Designing a minibinder for a DUF6950 protein

The starting design is a 65-residue helical minibinder set against a DUF6950 domain-containing protein from Alphaproteobacteria. All structures and binding outcomes here are computed, and none has been tested by experiment.

Target: MMRDLAALGAYLEQSKPFDWDGNCCVLFALGAVRAQFGRAPDIGHRWSTARGAARVLKRVGGVEAATDAIFERIAPGQAMRGDIAGCPDPDLGIALLVIEGMTLAGPCEGGTRRVPRSMMTMAWRAAPEARHE

Starting design: MSIVDRLREEFRREFPDVYEYFERFIEAAKPELKSEEGARAVVANFLQQLEDFRNDPAYRRRVLQ

Structure prediction before any mutation:
């Protein structure tokens, strides 16, 4: 299945600000997956507040564990535009960002922020369906 | 001369303003470079990044800021 990288670019250009209701880092990454493939995995949980998100993350074991349950882990050097990066985060342990190439994109208060790709410590292959073992 | 050394030379010449990024990418990818499969994947990935950088003006502007 081929990615629609033009649709990904349009999605990132929307510059939607961080919002626990629909645009936290996890939902932002799933939105990027949906933009690329027309669909994204169902994570099986919902939240709309920071407290609700914290409750879900405690249940699933954190952002890294939740992402591992859905997407295949890959080496950062193999991760491509449209894949998912994980970066250290003081509040979440790991924050998810979308790989643009030389930069990583993620939601913040003012819209979409960019950081150097070198900030990535882990990566996952974006796919329209959850991995199957 | 290794494939990585040739790409370093080529990249330094063509894209000197982002050469530091290439150095950091290769350094971080060193564990994958230990196998032929890993090296091939890293090189293919970097070549795709250069193509995206060259062909996406909005992205190029963001990287150069």
């Amino acid at each position: 299945m081929m990615r629609d990288l033009a649709a990904l670019g349009a999605y990132l250009e929307q510059s939607k600000p961080f919002d626990w209701d629909g645009n936290c880092c996890v939902l932002f990454a799933l939105g990027a997956v949906r933009a690329q493939f027309g669909r994204a995995p169902d994570i099986g949980h919902r939240w709309s507040t920071a407290r609700g998100a914290a409750r879900v993350l405690k249940r699933v074991g954190g952002v890294e564990a939740a992402t591992d349950a859905i997407f295949e882990r890959i080496a950062p050097g193999q991760a491509m535009r449209g894949d998912i990066a994980g970066c250290p985060d003081p509040d979440l342990g790991i924050a998810l960002l979308v790989i643009e190439g030389m930069t990583l994109a993620g939601p913040c208060e003012g819209g979409t922020r960019r950081v150097p790709r070198s900030m990535m410590t882990m990566a996952w292959r974006a796919a329209p369906e959850a991995r199957h073992e | 001369m290794s494939i990585v050394d040739r790409l370093r030379e080529e990249f330094r010449r063509e894209f000197p303003d982002v050469y530091e990024y290439f150095e950091r990418f290769i350094e971080a990818a060193k564990p994958e470079l230990k196998s032929e499969e890993g090296a091939r994947a890293v090189v293919a990935n970097f070549l795709q990044q250069l193509e995206d950088f060259r062909n996406d003006p909005a992205y190029r502007r963001r990287v150069l800021q």

The binder's helix 2 rests Y21 on target M102, F25 on target G77 and R117, and E32 on target A75 and Q78. From helix 3, N45 hydrogen-bonds to the target backbone at G77 and A79, and F53 meets target M102. Loop residue D56 forms a salt bridge with target R81. On helix 4, Y59 and V63 reach target M102, while R62 pairs with target E13 and E100.

Each round mutates the parent, the best design so far. Mutations always refer to the binder.

Problem: E32 lies against target A75 and Q78, and A41 on helix 3 grazes Q78. Would E32Q with A41L help or hurt the interaction?

Solution: Hurt, by prediction. The variant finds no dependable pose. Losing the charge at 32 or adding bulk at 41 could be responsible.

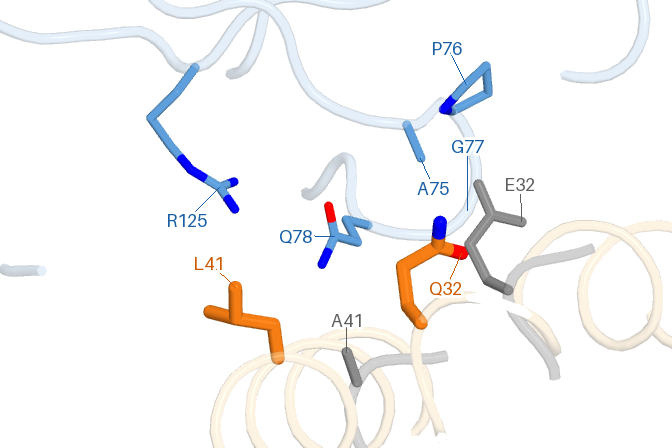
E32Q and A41L near target A75, G77 and Q78, with old side chains gray, new ones orange and the target blue. Dashes in these pictures mark polar contacts in a single prediction; the text counts only contacts that most of the models share.

Problem: Y59 contacts target E100 and G101 and hydrogen-bonds to the M102 backbone, while V63 touches M102. Could you say whether Y59Q with V63I is likely to hurt?

Solution: Yes, it likely does, and the binder's placement becomes uncertain. Glutamine can hydrogen-bond but lacks the ring that may hold this loop; the larger isoleucine could also contribute.

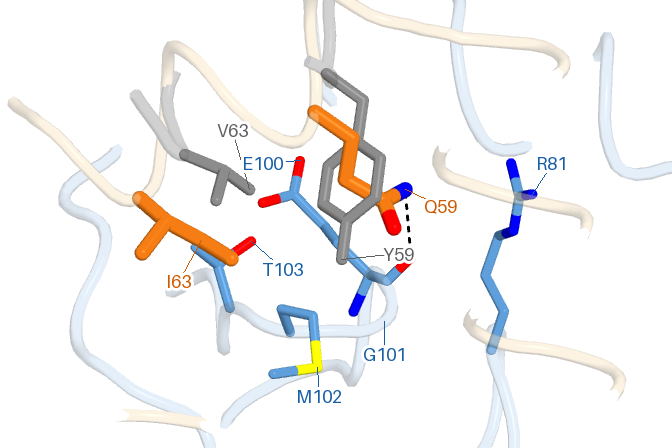
Y59Q and V63I beside target E100, G101 and M102.

Problem: Y21 and Y59 both contact target M102. Y21S with Y59K would impair recognition. True?

Solution: True, recognition is predicted to suffer. No clear pose emerges, perhaps because methionine packs well against aromatic rings and both are gone.

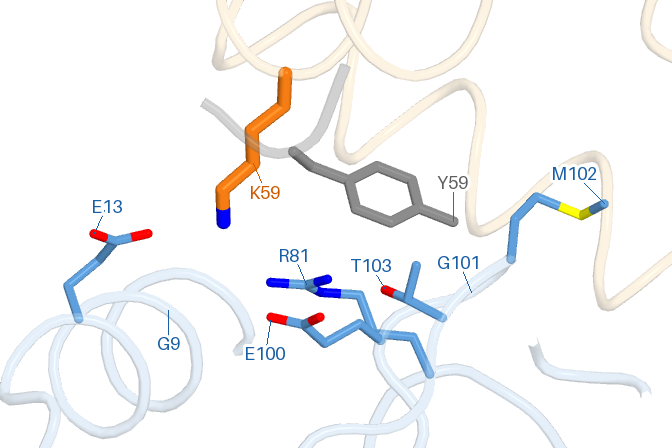
Y59K with target E100, G101 and M102.

Problem: A41 skims target Q78, and D56 pairs with target R81. Summarise the binding consequence of A41V with D56E.

Solution: Reduced predicted binding, with no settled pose. Glutamate keeps the charge, but its extra length may misplace the salt bridge, or valine may crowd position 41.

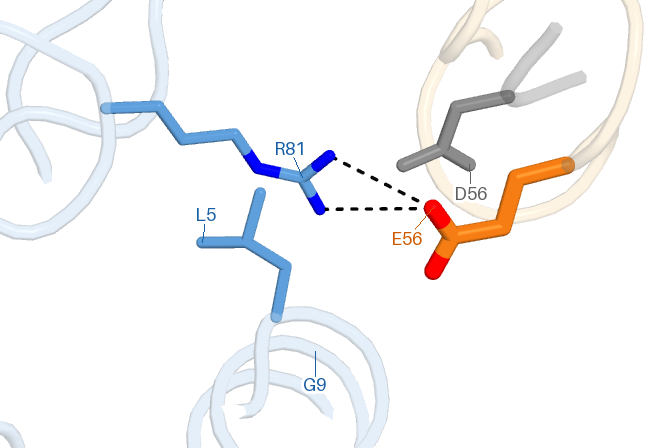
D56E near target R81.

Problem: E32 meets target A75 and Q78, and Y59 lies along target E100 to M102. Would E32N with Y59F help or hurt?

Solution: Hurt, in the model, which cannot place the variant reliably. Asparagine is shorter and uncharged, and phenylalanine lacks tyrosine's hydrogen-bonding hydroxyl; either might matter.

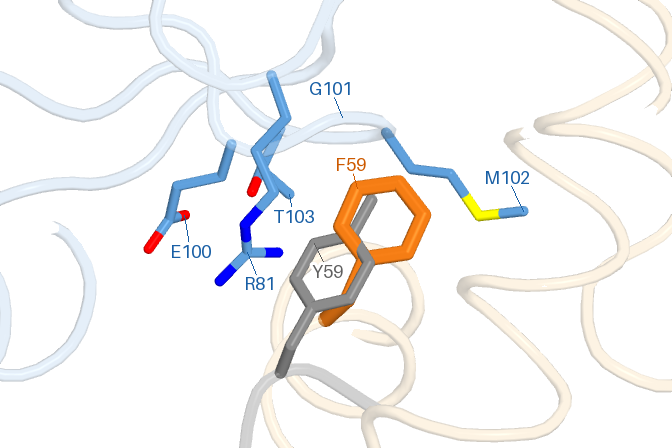
Y59F laid onto the parent's pose, beside target E100 and M102.

Problem: R24 on helix 2 just reaches target S118, and F53 rests on target M102. Are R24L and F53Y likely to hurt?

Solution: Yes, weaker binding is expected, and the pose is unresolved. A hydroxyl at 53 may fit poorly, or leucine may not suit the polar serine.

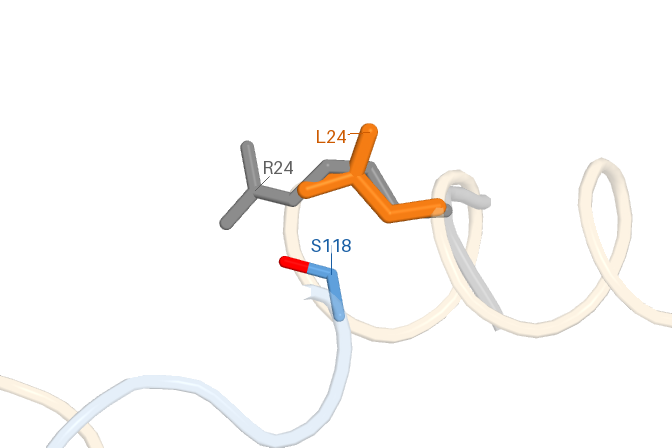
R24L laid onto the parent's pose, near target S118.

Problem: F15, in a loop, has no lasting target contact, and R24 grazes target S118. F15S with R24E would impair recognition. True?

Solution: Not true; predicted recognition improves greatly, and this becomes the parent. E24 settles against target P116 and S118, hydrogen-bonding to the serine. Binder E27, A28 and F46 gain contacts with target S118, R117 and M102 respectively, while D52 leaves target R81 and V63 leaves M102. An acid plausibly suits the neighborhood of target R117 better than arginine does, though S15 could help indirectly without touching the target.

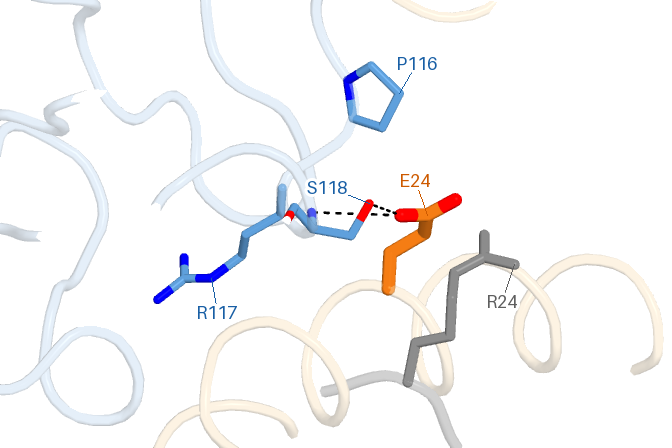
R24E with target P116, R117 and S118.

Problem: In this parent, E32 touches target A75 and hydrogen-bonds to the G77 backbone. Q49 on helix 3 lies against target M80 and G101 and bonds to the R81 backbone. What follows from E32M with Q49T?

Solution: Sharply reduced predicted binding, without a dependable pose. Methionine is a poor hydrogen-bond partner, and threonine is probably too short to replace glutamine.

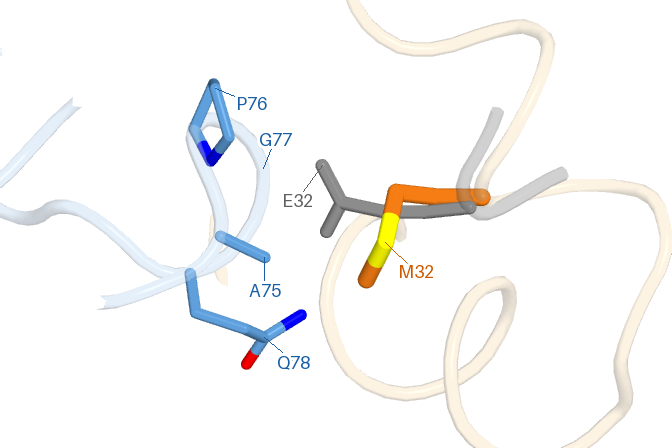
E32M laid onto the parent's pose, by target A75 and G77.

Problem: A28 sits against target R117, and N45 bonds to the target backbone at G77 and A79. Would A28G with N45K help or hurt?

Solution: Hurt badly, by prediction, leaving the placement uncertain. Glycine removes a packing methyl and may loosen the helix, while lysine cannot reproduce asparagine's compact amide.

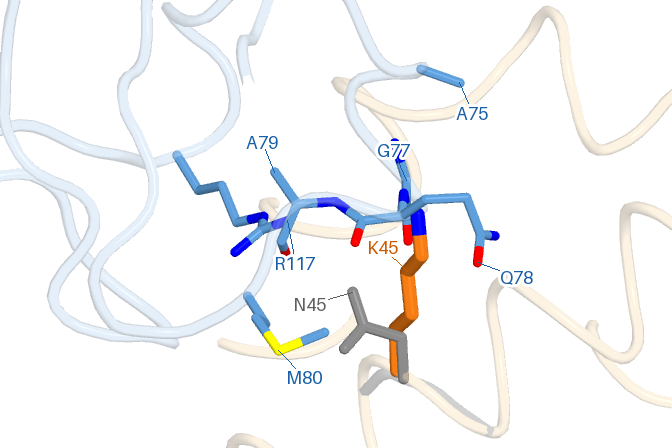
N45K laid onto the parent's pose, among target G77, Q78 and A79.

Problem: F25 leans on target R117, and Q49 bonds to the target R81 backbone. Could you say whether F25H with Q49Y is likely to hurt?

Solution: Yes, a large loss is predicted, and no clear pose forms. Histidine offers a smaller, more polar ring, and tyrosine may be too bulky for the glutamine's place.

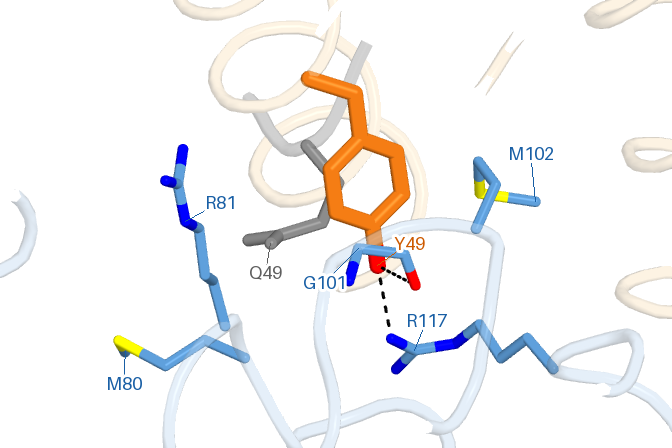
Q49Y near target M80, R81 and G101.

Problem: E32 bonds to the target G77 backbone, and Y59 to target T103 and the E100 and M102 backbone. E32F with Y59F would impair recognition. True?

Solution: True, and severely in the model, which settles on no pose. Both side chains lose their hydrogen-bonding groups, which extra hydrophobic surface apparently cannot replace.

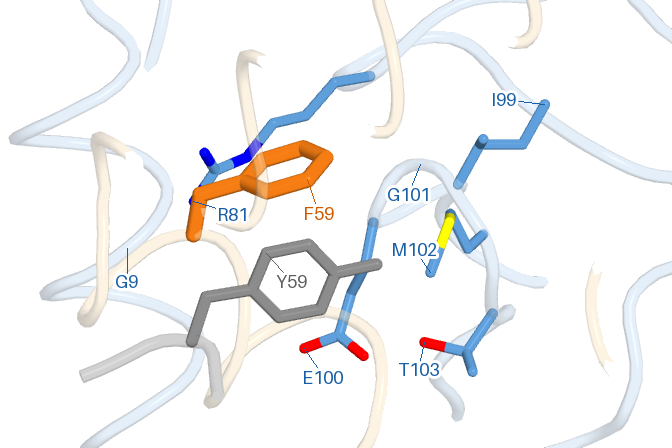
Y59F laid onto the parent's pose, with target E100, M102 and T103.

Problem: E24 contacts target P116 and S118, and V63 now touches target T103. Summarise the consequence of E24R with V63A.

Solution: Much weaker predicted binding, with the pose in doubt. Restoring a positive charge near target R117 may undo the earlier gain, but trimming V63 could cost packing too.

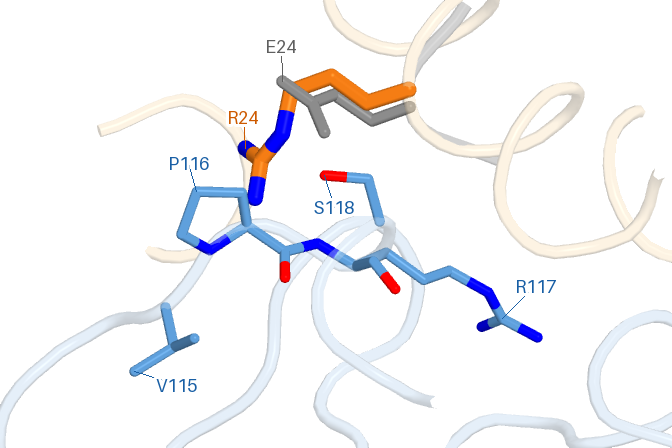
E24R laid onto the parent's pose, beside target P116, R117 and S118.

Problem: E32 holds the target G77 backbone, and A41 brushes target Q78. Would E32V with A41K help or hurt?

Solution: Hurt considerably, the prediction says, and no reliable placement is found. Valine's side chain cannot hydrogen-bond, and a long lysine may not fit at 41.

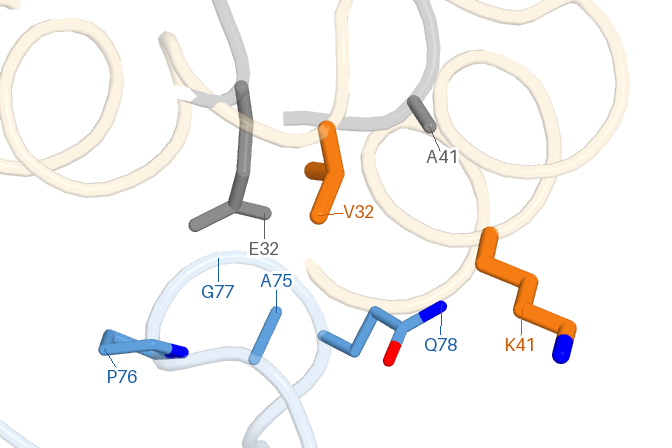
E32V and A41K near target A75, G77 and Q78.

Problem: E24 bonds to target S118, and A58 on helix 4 only skims target E13. Are E24H and A58K likely to hurt?

Solution: Yes, predicted binding falls, and the binder shifts. H24 keeps the S118 bond and touches target M102 and P116, while K58 grazes target R81. Binder E20, Y21 and F25 gain contacts, but E32, F46 and Q49 lose their packing on target G77, M102 and G101 respectively. The serine bond alone seems insufficient; the lost acid or the added lysine may unsettle the fit.

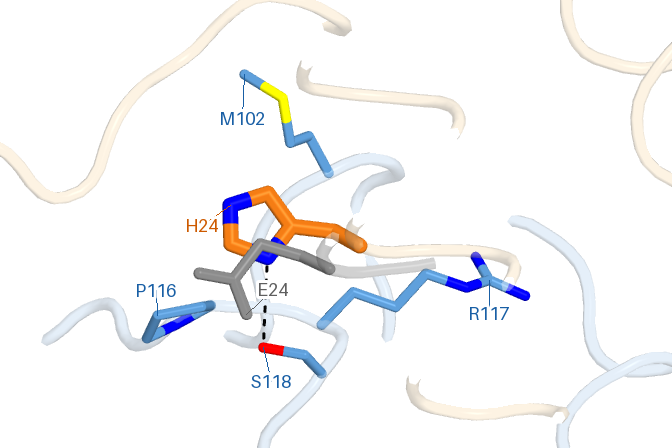
E24H with target M102, P116 and S118.

Problem: Y21 rests on target M102, and E32 on target A75 and G77. Y21Q with E32F would impair recognition. True?

Solution: True, predicted recognition drops steeply, with no settled pose. The variant gives up a ring beside the methionine and a polar group beside the backbone, and either could explain it.

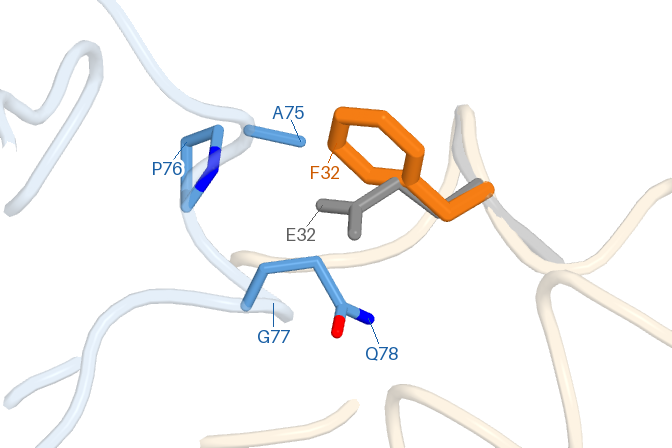
E32F laid onto the parent's pose, by target A75, G77 and Q78.

Problem: S35, in a loop, makes no regular target contact, and L50 on helix 3 touches target M102. Summarise the consequence of S35T with L50Y.

Solution: Enhanced predicted binding, making this the parent. Y50 stays on target M102 and binder F25 joins it, although Q49 leaves target G101. T35 remains off the interface. A fuller aromatic enclosure of the methionine is the likely reason, though neither mutation is tested alone.

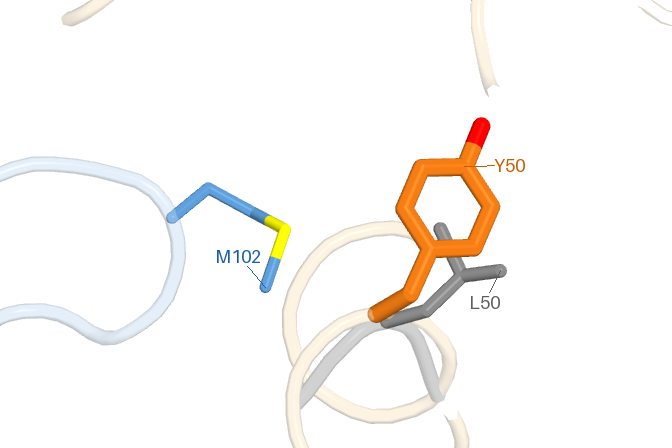
L50Y beside target M102.

Problem: Neither K34 on helix 2 nor A44 on helix 3 keeps a contact with the target. Would K34E with A44K help or hurt?

Solution: Neither, really: predicted binding is about the same, and the parent stays. The new side chains also remain off the interface, which probably explains why their charges matter little.

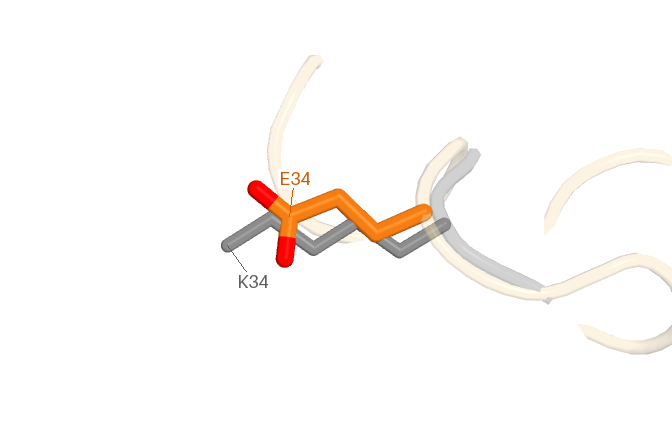
K34E, with no target residue close enough to be drawn.

The best design carries F15S, R24E, S35T and L50Y. It is predicted to bind far better than the start, with a confidently modelled interface.

Final design: MSIVDRLREEFRRESPDVYEYFEEFIEAAKPELKTEEGARAVVANFLQQYEDFRNDPAYRRRVLQ

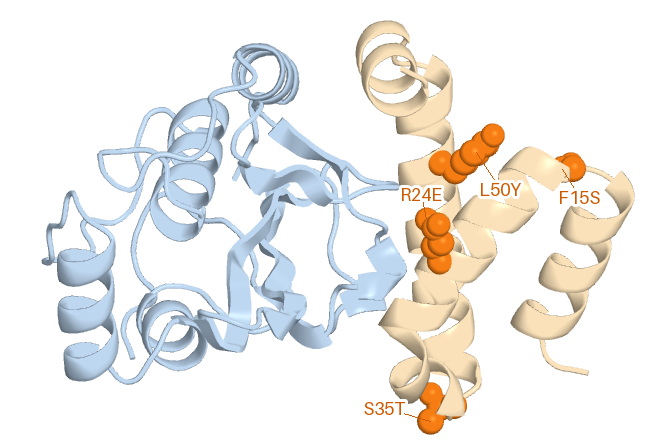
The final complex, with the target pale blue, the binder pale orange and the changed side chains as orange spheres.

The predictions favor aromatic side chains around target M102, supplied by binder Y21, F25, F46, Y50 and F53. Along target P116 to S118, they favor glutamate at 24 over arginine or histidine, with F25, E27 and a small A28 alongside.

The target's exposed loop backbone appears to want well-placed polar groups: binder E32 and N45 around G77 and A79, Q49 at R81, and Y59, with its hydroxyl, at M102 and T103. Binder D56 answers the charge of target R81, and R62 those of target E13 and E100, despite lying near target R114.

Every variant that replaces E32, Q49 or Y59, or enlarges A41, is predicted to bind worse. Because the mutations come in pairs, these are cautions rather than verdicts on single residues. The models favor keeping those positions intact and avoiding smaller or more polar replacements for the rings at 21 and 25.